A minibinder against plasmid stabilization protein

The binder covered a mostly helical surface of plasmid stabilization protein, where leucines, a phenylalanine and a tryptophan from a strand lay among acidic and other polar side chains. The binder, 75 residues long, met this surface with its first and fourth helices and the loop residues following each.

Target sequence: MARVTWTEQALDDLDAILLFIARDSTRYSQLFTERVFAAAQQLVEFPMSGRVVPEFGQEHLRELIIQSYRIIYWFESDEAQILAVHHGAIPMEEA

Starting binder sequence: NPGIRRRRLKALLGALKDPEVRAKAERNLSRFIRERLPGIPAPAGVFTSEQLIEAADDMTRAELREAIRIILDAL

Here is the predicted structure of the unmutated complex.
Amino acid sequence: MARVTWTEQALDDLDAILLFIARDSTRYSQLFTERVFAAAQQLVEFPMSGRVVPEFGQEHLRELIIQSYRIIYWFESDEAQILAVHHGAIPMEEA
Amino acid sequence: NPGIRRRRLKALLGALKDPEVRAKAERNLSRFIRERLPGIPAPAGVFTSEQLIEAADDMTRAELREAIRIILDAL
Repeated sequence: MARVTWTEQALDDLDAILLFIARDSTRYSQLFTERVFAAAQQLVEFPMSGRVVPEFGQEHLRELIIQSYRIIYWFESDEAQILAVHHGAIPMEEA
Repeated sequence: NPGIRRRRLKALLGALKDPEVRAKAERNLSRFIRERLPGIPAPAGVFTSEQLIEAADDMTRAELREAIRIILDAL
């Protein structure tokens, strides 16, 4: 099992996304959050279940997809560190 | 504005479906508020989810980030 941690950037990303979604629908905001929680819990049991981020080809840098968002994490030494939550339509530069 | 901060915590607390996880998050948030936000009137015991959501109106951005981390750590 892996320990899941969140960087300050990832927390800021999550906060901004929840704020953005909640302006239109509190219900969607809650449903999105439930999926984020499920993804975090999935990484505890299956930290290598995310695919390698195709933009970089680095085996440790992986992602889970929730709707249109990508949860970008680094897995190493039984720690899955969530680095960013990124909208899939936005080009990824080095994070 | 006043409703925006509440919406984020409402979404996060509402997403906690396991009662034991929710109770843990509420206890940890209550401790955080008492220790770091002494200007917020505290109940005799653990803040309810509703009281925690209302406390968001008095949080800075950094305090809200820490509240989010506390919720995520309860999972």

All structures and outcomes here came from comparing computed models, and none was measured. Each candidate made a single swap in the best design so far.

The first candidate carried L64R, in the binder's fourth helix, where Leu64 had only grazed the target's Asp15. Provided this swap was present, the binder's hold was predicted to tighten greatly over that of the starting design. Arg64 lay against Asp15 and formed a salt bridge with it, while the binder's Arg8 gained a hydrogen bond to the Asp15 backbone. A positive partner probably suited this carboxylate much better than a hydrocarbon did. L64R was carried forward.

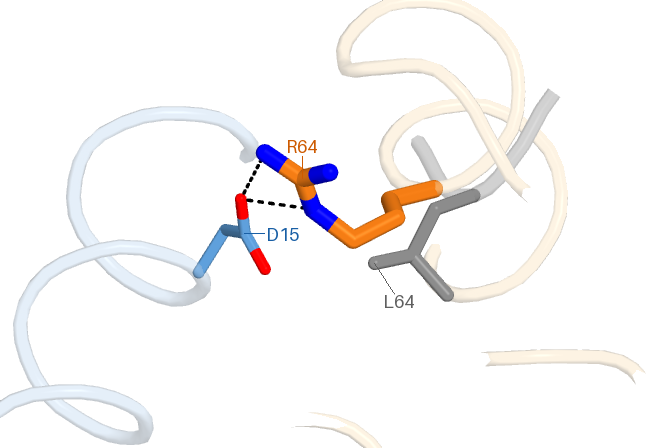
L64R beside the target's Asp15, with the old side chain in gray, the new one in orange and the target residue in blue. These views use one predicted model apiece and draw its polar contacts as dashes; a bond that most other predictions lack is treated as absent in the text.

K10R changed the binder's first helix, where Lys10 had made glancing contact with the target's Thr26. When binding was assessed, the variant was predicted to bind about as strongly as the best design so far. Arg10 found no lasting partner on the target, suggesting that neither basic residue contributed much here. Lys10 was retained.

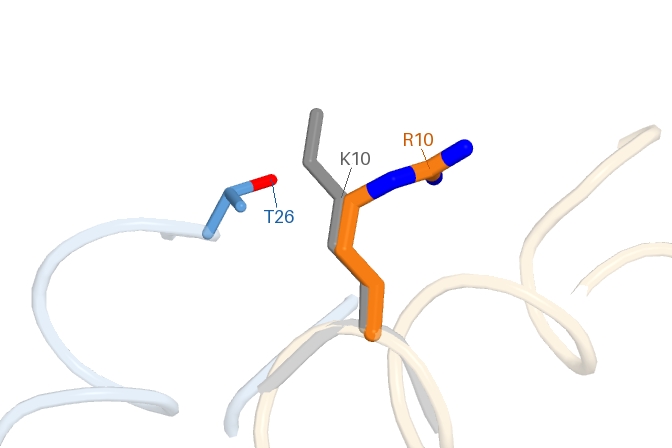
K10R, shown with the target's Thr26.

R65G removed a fourth-helix side chain that had rested against the target's Glu8 and Leu11 and formed a salt bridge with Asp12. Of note, predicted affinity fell sharply. The variant could not be placed reliably on the target, so its contacts were unknown. Glycine offered nothing to replace the arginine's interactions, and its flexibility may also have unsettled the helix.

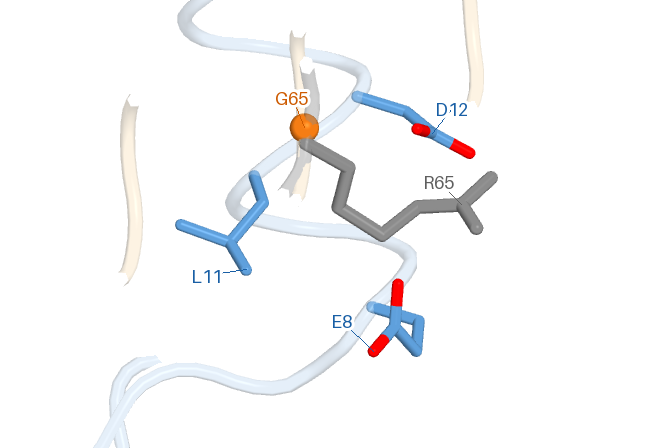
R65G, shown with the target's Glu8, Leu11 and Asp12.

L16Y altered the loop after the binder's first helix, where Leu16 had leaned on the target's Phe37. The swap was worth a look because it severely impaired modelled binding. No dependable arrangement of the complex emerged. Although aromatic rings can pack well together, the larger, more rigid tyrosine may not have fitted the space that leucine occupied.

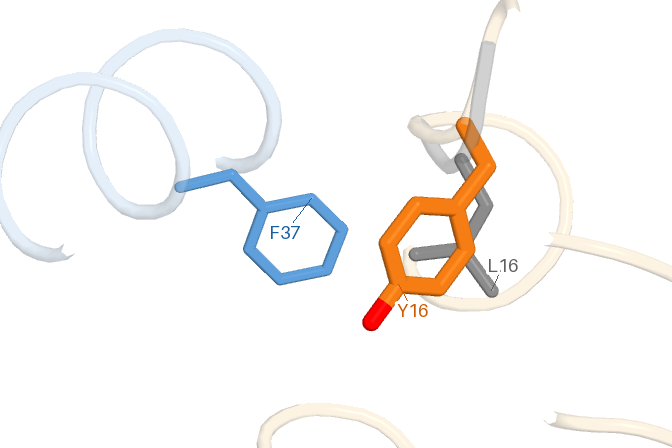
L16Y, shown with the target's Phe37.

R61Q replaced a fourth-helix arginine that formed a salt bridge with the target's Asp12 in the best design so far. With this swap, the complex was predicted to stay about as strong as before. Gln61 only brushed the target's Asp12 and Asp15. The lost bridge seemed dispensable, perhaps because the binder's Arg65 also paired with Asp12. The swap was not carried forward.

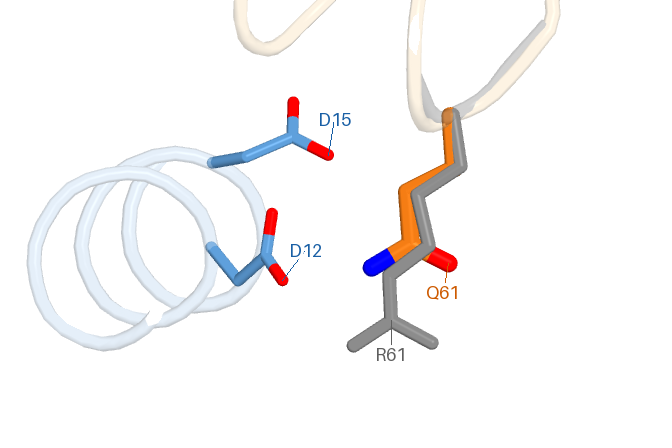
R61Q, shown with the target's Asp12 and Asp15.

L72P fell late in the binder's fourth helix, where Leu72 had nestled against the target's Trp6 and Phe37. Evaluating it suggested far poorer predicted binding, and the model gave no trustworthy placement for the binder. Proline lacks the backbone hydrogen bond donor that a helix uses, so it probably distorted this segment as well as removing a good partner for the aromatic rings.

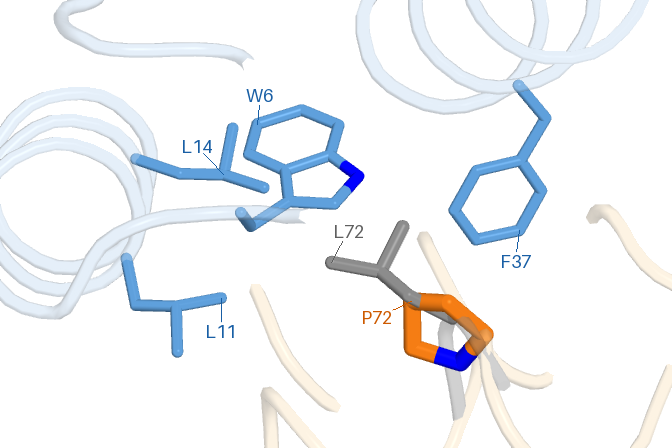
L72P laid onto the earlier design's pose, with the target's Trp6, Leu11, Leu14 and Phe37.

R65H returned to the binder arginine that touched the target's Glu8 and Leu11 and paired with Asp12. With histidine present, the binder's hold was expected to loosen greatly. His65 made a hydrogen bond to Glu8 and sat against Leu11 and Asp12, but the salt bridge was gone. A shorter, mostly neutral ring apparently could not stand in for arginine, even while touching the same residues.

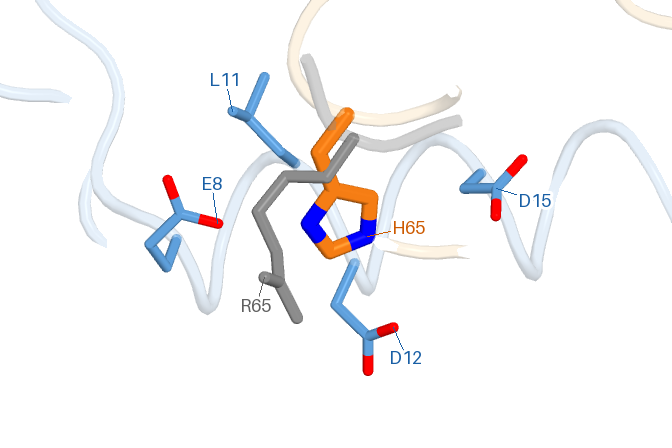
R65H, shown with the target's Glu8, Leu11, Asp12 and Asp15.

L12V changed a first-helix leucine that had been seated among the target's Leu18, Thr33 and Phe37. On assessment, this candidate was predicted to bind much less strongly than the best design so far. Val12 reached only Thr33. Valine was probably too short to span the hydrophobic patch between Leu18 and Phe37, and it is also less suited to helices.

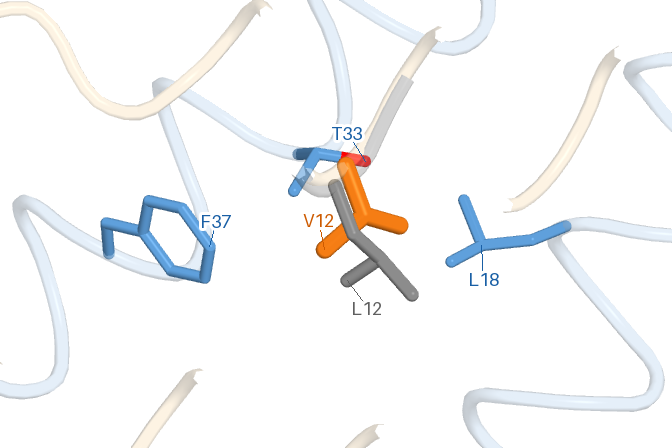
L12V, shown with the target's Leu18, Thr33 and Phe37.

L16I exchanged the binder's loop leucine, which lay against the target's Phe37, for its isomer. The point to note was a large drop in computed affinity. Ile16 scarcely reached Phe37. Since size and hydrophobicity were essentially unchanged, shape was the likely cause, with isoleucine branching closer to the backbone.

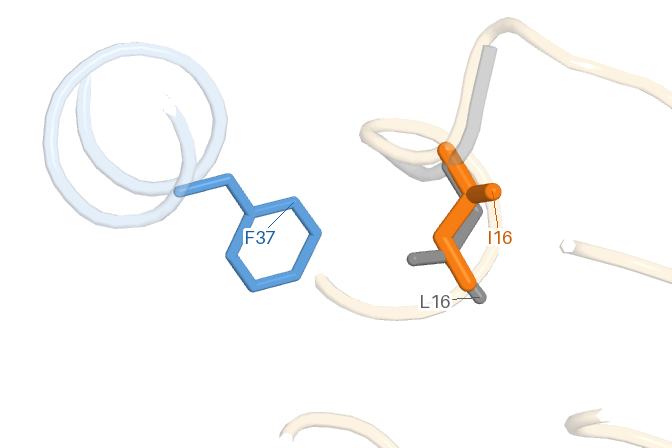
L16I, shown with the target's Phe37.

R65K put lysine in place of the binder arginine that met the target's Glu8, Leu11 and Asp12. It merited a look because it impaired predicted binding, though less severely than glycine or histidine had. Lys65 formed salt bridges with Glu8 and Asp12 and rested against Leu11 and Asp12. Elsewhere in the binder, Arg69 gained a salt bridge to Glu8, while Arg8 stopped packing against the target's Asp15. The added charge pairs did not translate into a better result, so arginine's reach and flat head group may have mattered too.

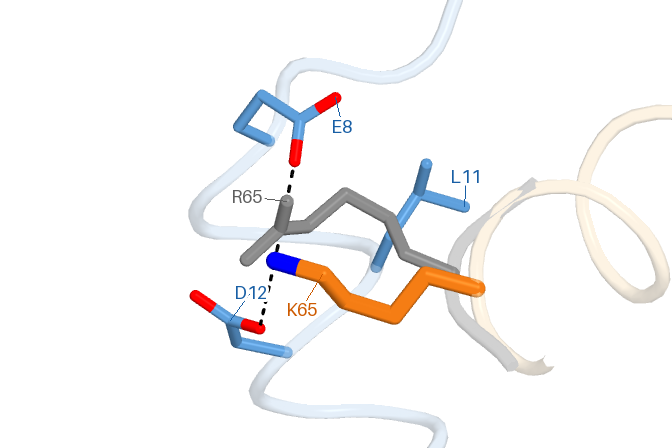
R65K, shown with the target's Glu8, Leu11 and Asp12.

A15W sat at the end of the binder's first helix, where Ala15 had contacted the target's Thr33, Glu34 and Phe37. Owing to this swap, the modelled complex weakened greatly. The binder's position became uncertain, leaving no contacts to interpret. The helix probably ran too close to the target here to admit an indole ring.

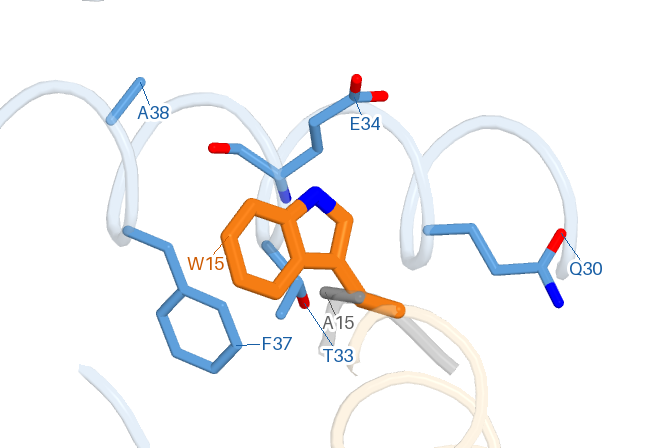
A15W, shown with the target's Gln30, Thr33, Glu34, Phe37 and Ala38.

R64N replaced the binder's Arg64, which lay against the target's Asp15 and formed a salt bridge with it. The computed comparison pointed to far poorer binding, and no reliable bound arrangement was found. Asparagine, like the original leucine, was shorter than arginine and uncharged, suggesting that this site called for reach and positive charge beyond simple polarity.

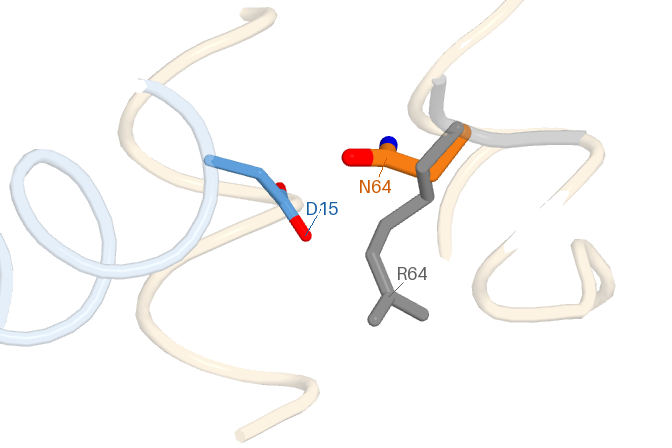
R64N laid onto the earlier design's pose, with the target's Asp15.

A15Q put glutamine where the binder's alanine had met the target's Thr33, Glu34 and Phe37. With glutamine in place, the binder's hold was predicted to loosen sharply. Gln15 kept those neighbours and added a hydrogen bond to the backbone of the target's Gln30. However, the binder's Ala11 lost contact with the target's Ser29 and Gln30, and the backbone of the binder's Gly14 lost its hydrogen bond to Gln30. As with tryptophan, bulk was the likely problem, here easing the nearby helix away from the target.

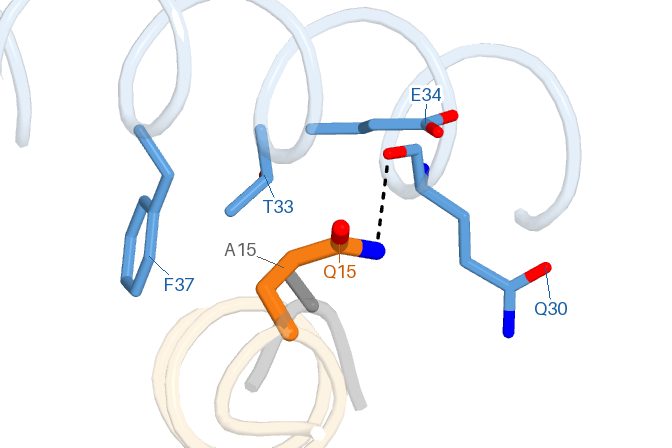
A15Q, shown with the target's Gln30, Thr33, Glu34 and Phe37.

L16W placed tryptophan at the binder loop position where leucine touched the target's Phe37. Assessed for binding, the variant was computed to be much weaker than the best design so far. Trp16 reached both Phe37 and the target's Gln41, but the binder's Ala11, Arg64 and Leu75 lost their packing against the target's Ser29, Asp15 and Phe37, respectively. Accommodating the ring may have shifted the binder. Together with tyrosine and isoleucine, this suggested a site fitted to leucine's shape.

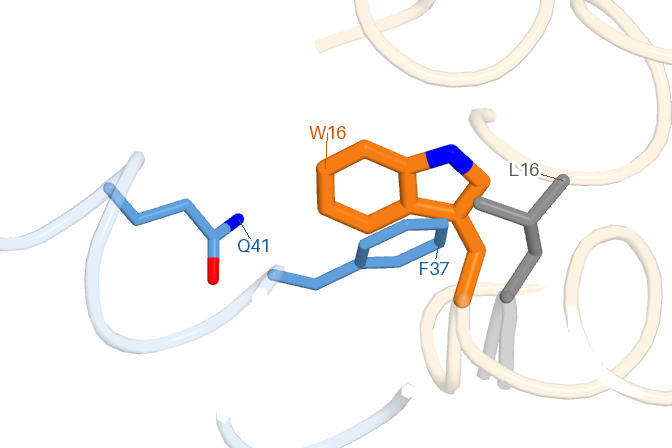
L16W, shown with the target's Phe37 and Gln41.

R65D reversed the charge of the binder residue that contacted the target's Glu8 and Leu11 and bridged to Asp12. A clear loss of predicted affinity was noted. Asp65 had no stable contact with the target, and the binder adopted a different pose, possibly through repulsion from Glu8 and Asp12. The contacts did not explain why aspartate cost less than glycine or histidine, but every replacement tried fell short of arginine.

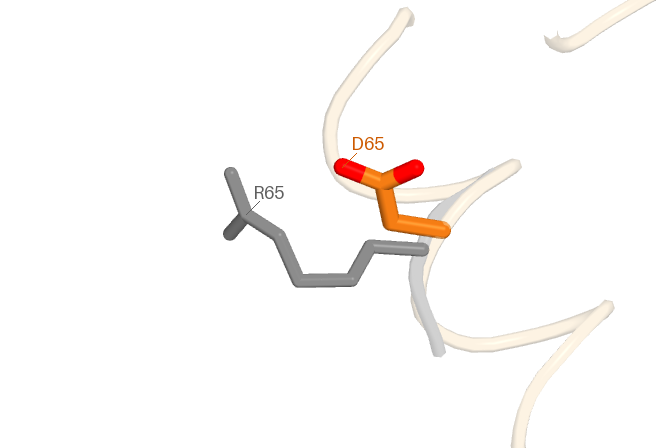
R65D, with the old binder laid onto the new pose and no target residue near enough to be drawn.

K17H changed a binder loop lysine that had lain against the target's Glu34 and formed a salt bridge with it. This candidate was worth a look because modelled binding hardly moved. His17 stayed against Glu34 and made a hydrogen bond to it, which apparently served about as well as the charge pair. Lys17 was retained, so the best design so far still carried only L64R.

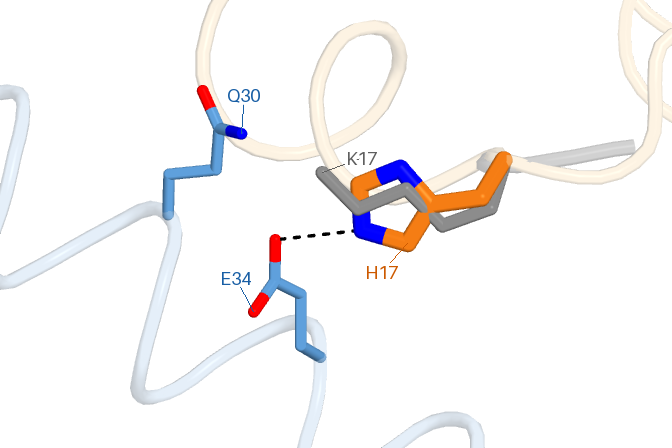
K17H, shown with the target's Gln30 and Glu34.

R8T replaced a first-helix arginine that had touched the target's Asp15, Leu18 and Leu19, with a salt bridge to Asp15 and a hydrogen bond to its backbone. Owing to this swap, the complex was predicted to strengthen. Thr8 hydrogen-bonded to both the side chain and the backbone of Asp15, and sat against Asp15 and Leu18.

The neighbouring contacts shifted as well. The binder's Arg7 gained contact with the target's Arg23 but lost its hydrogen bond to the backbone of Ala22. The binder's Ala11 traded the target's Gln30 for Leu18, and the binder's Ile4 left Leu19. With Arg64 already pairing with Asp15, a compact hydrogen-bonding residue may have let the first helix settle more comfortably. R8T was carried forward.

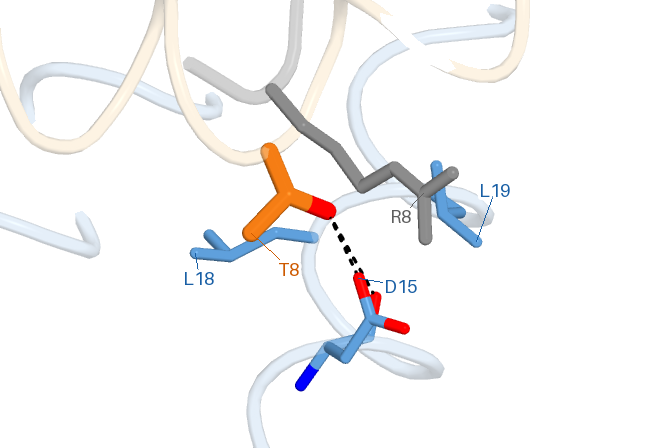
R8T, shown with the target's Asp15, Leu18 and Leu19.

L75G removed the side chain of the binder's terminal residue, which had rested on the target's Phe37. Evaluation suggested poorer predicted binding than for the best design so far. Gly75 only skimmed Phe37. The binder's Leu72 gained contact with the target's Leu14, while its Ala11 lost contact with the target's Leu18. Even at the chain's end, leucine probably helped to bury Phe37, and it was retained.

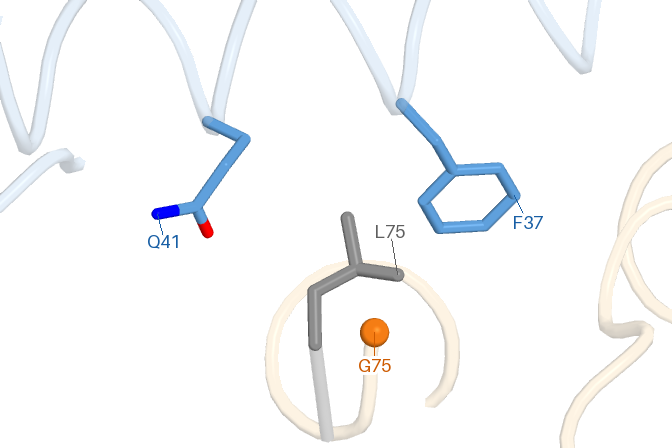
L75G, shown with the target's Phe37 and Gln41.

The best design overall combined L64R and R8T. It ranked far above the starting design, and its interface was predicted with confidence.

Final binder sequence: NPGIRRRTLKALLGALKDPEVRAKAERNLSRFIRERLPGIPAPAGVFTSEQLIEAADDMTRAERREAIRIILDAL

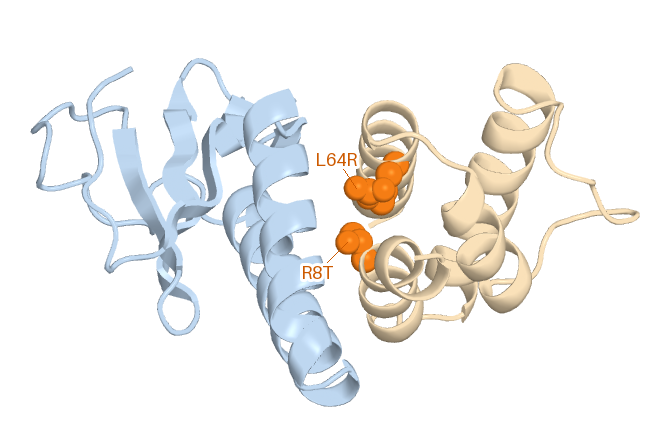
The whole final complex, with the target in pale blue, the binder in pale orange and the side chains changed by R8T and L64R as orange spheres.

Taken together, the predictions favored closely fitted leucines around the target's Phe37, at binder positions 12, 16, 72 and 75, with Leu12 also reaching the target's Leu18 and Leu72 its Trp6. They favored a small residue, alanine, at binder position 15. Along the target's acidic stretch, they favored arginine at binder position 64 for Asp15 and at position 65 for Asp12 and its neighbours, with a compact, hydrogen-bonding threonine at position 8. Binder positions 10, 17 and 61 each tolerated the one swap tried.

The predictions disfavored bulk at position 15, aromatic rings or altered branching at 16, shorter side chains at 12 and 75, proline at 72, and every tested alternative to arginine at 64 and 65. A new hydrogen bond or salt bridge was no guarantee of better predicted binding, particularly when packing was lost elsewhere.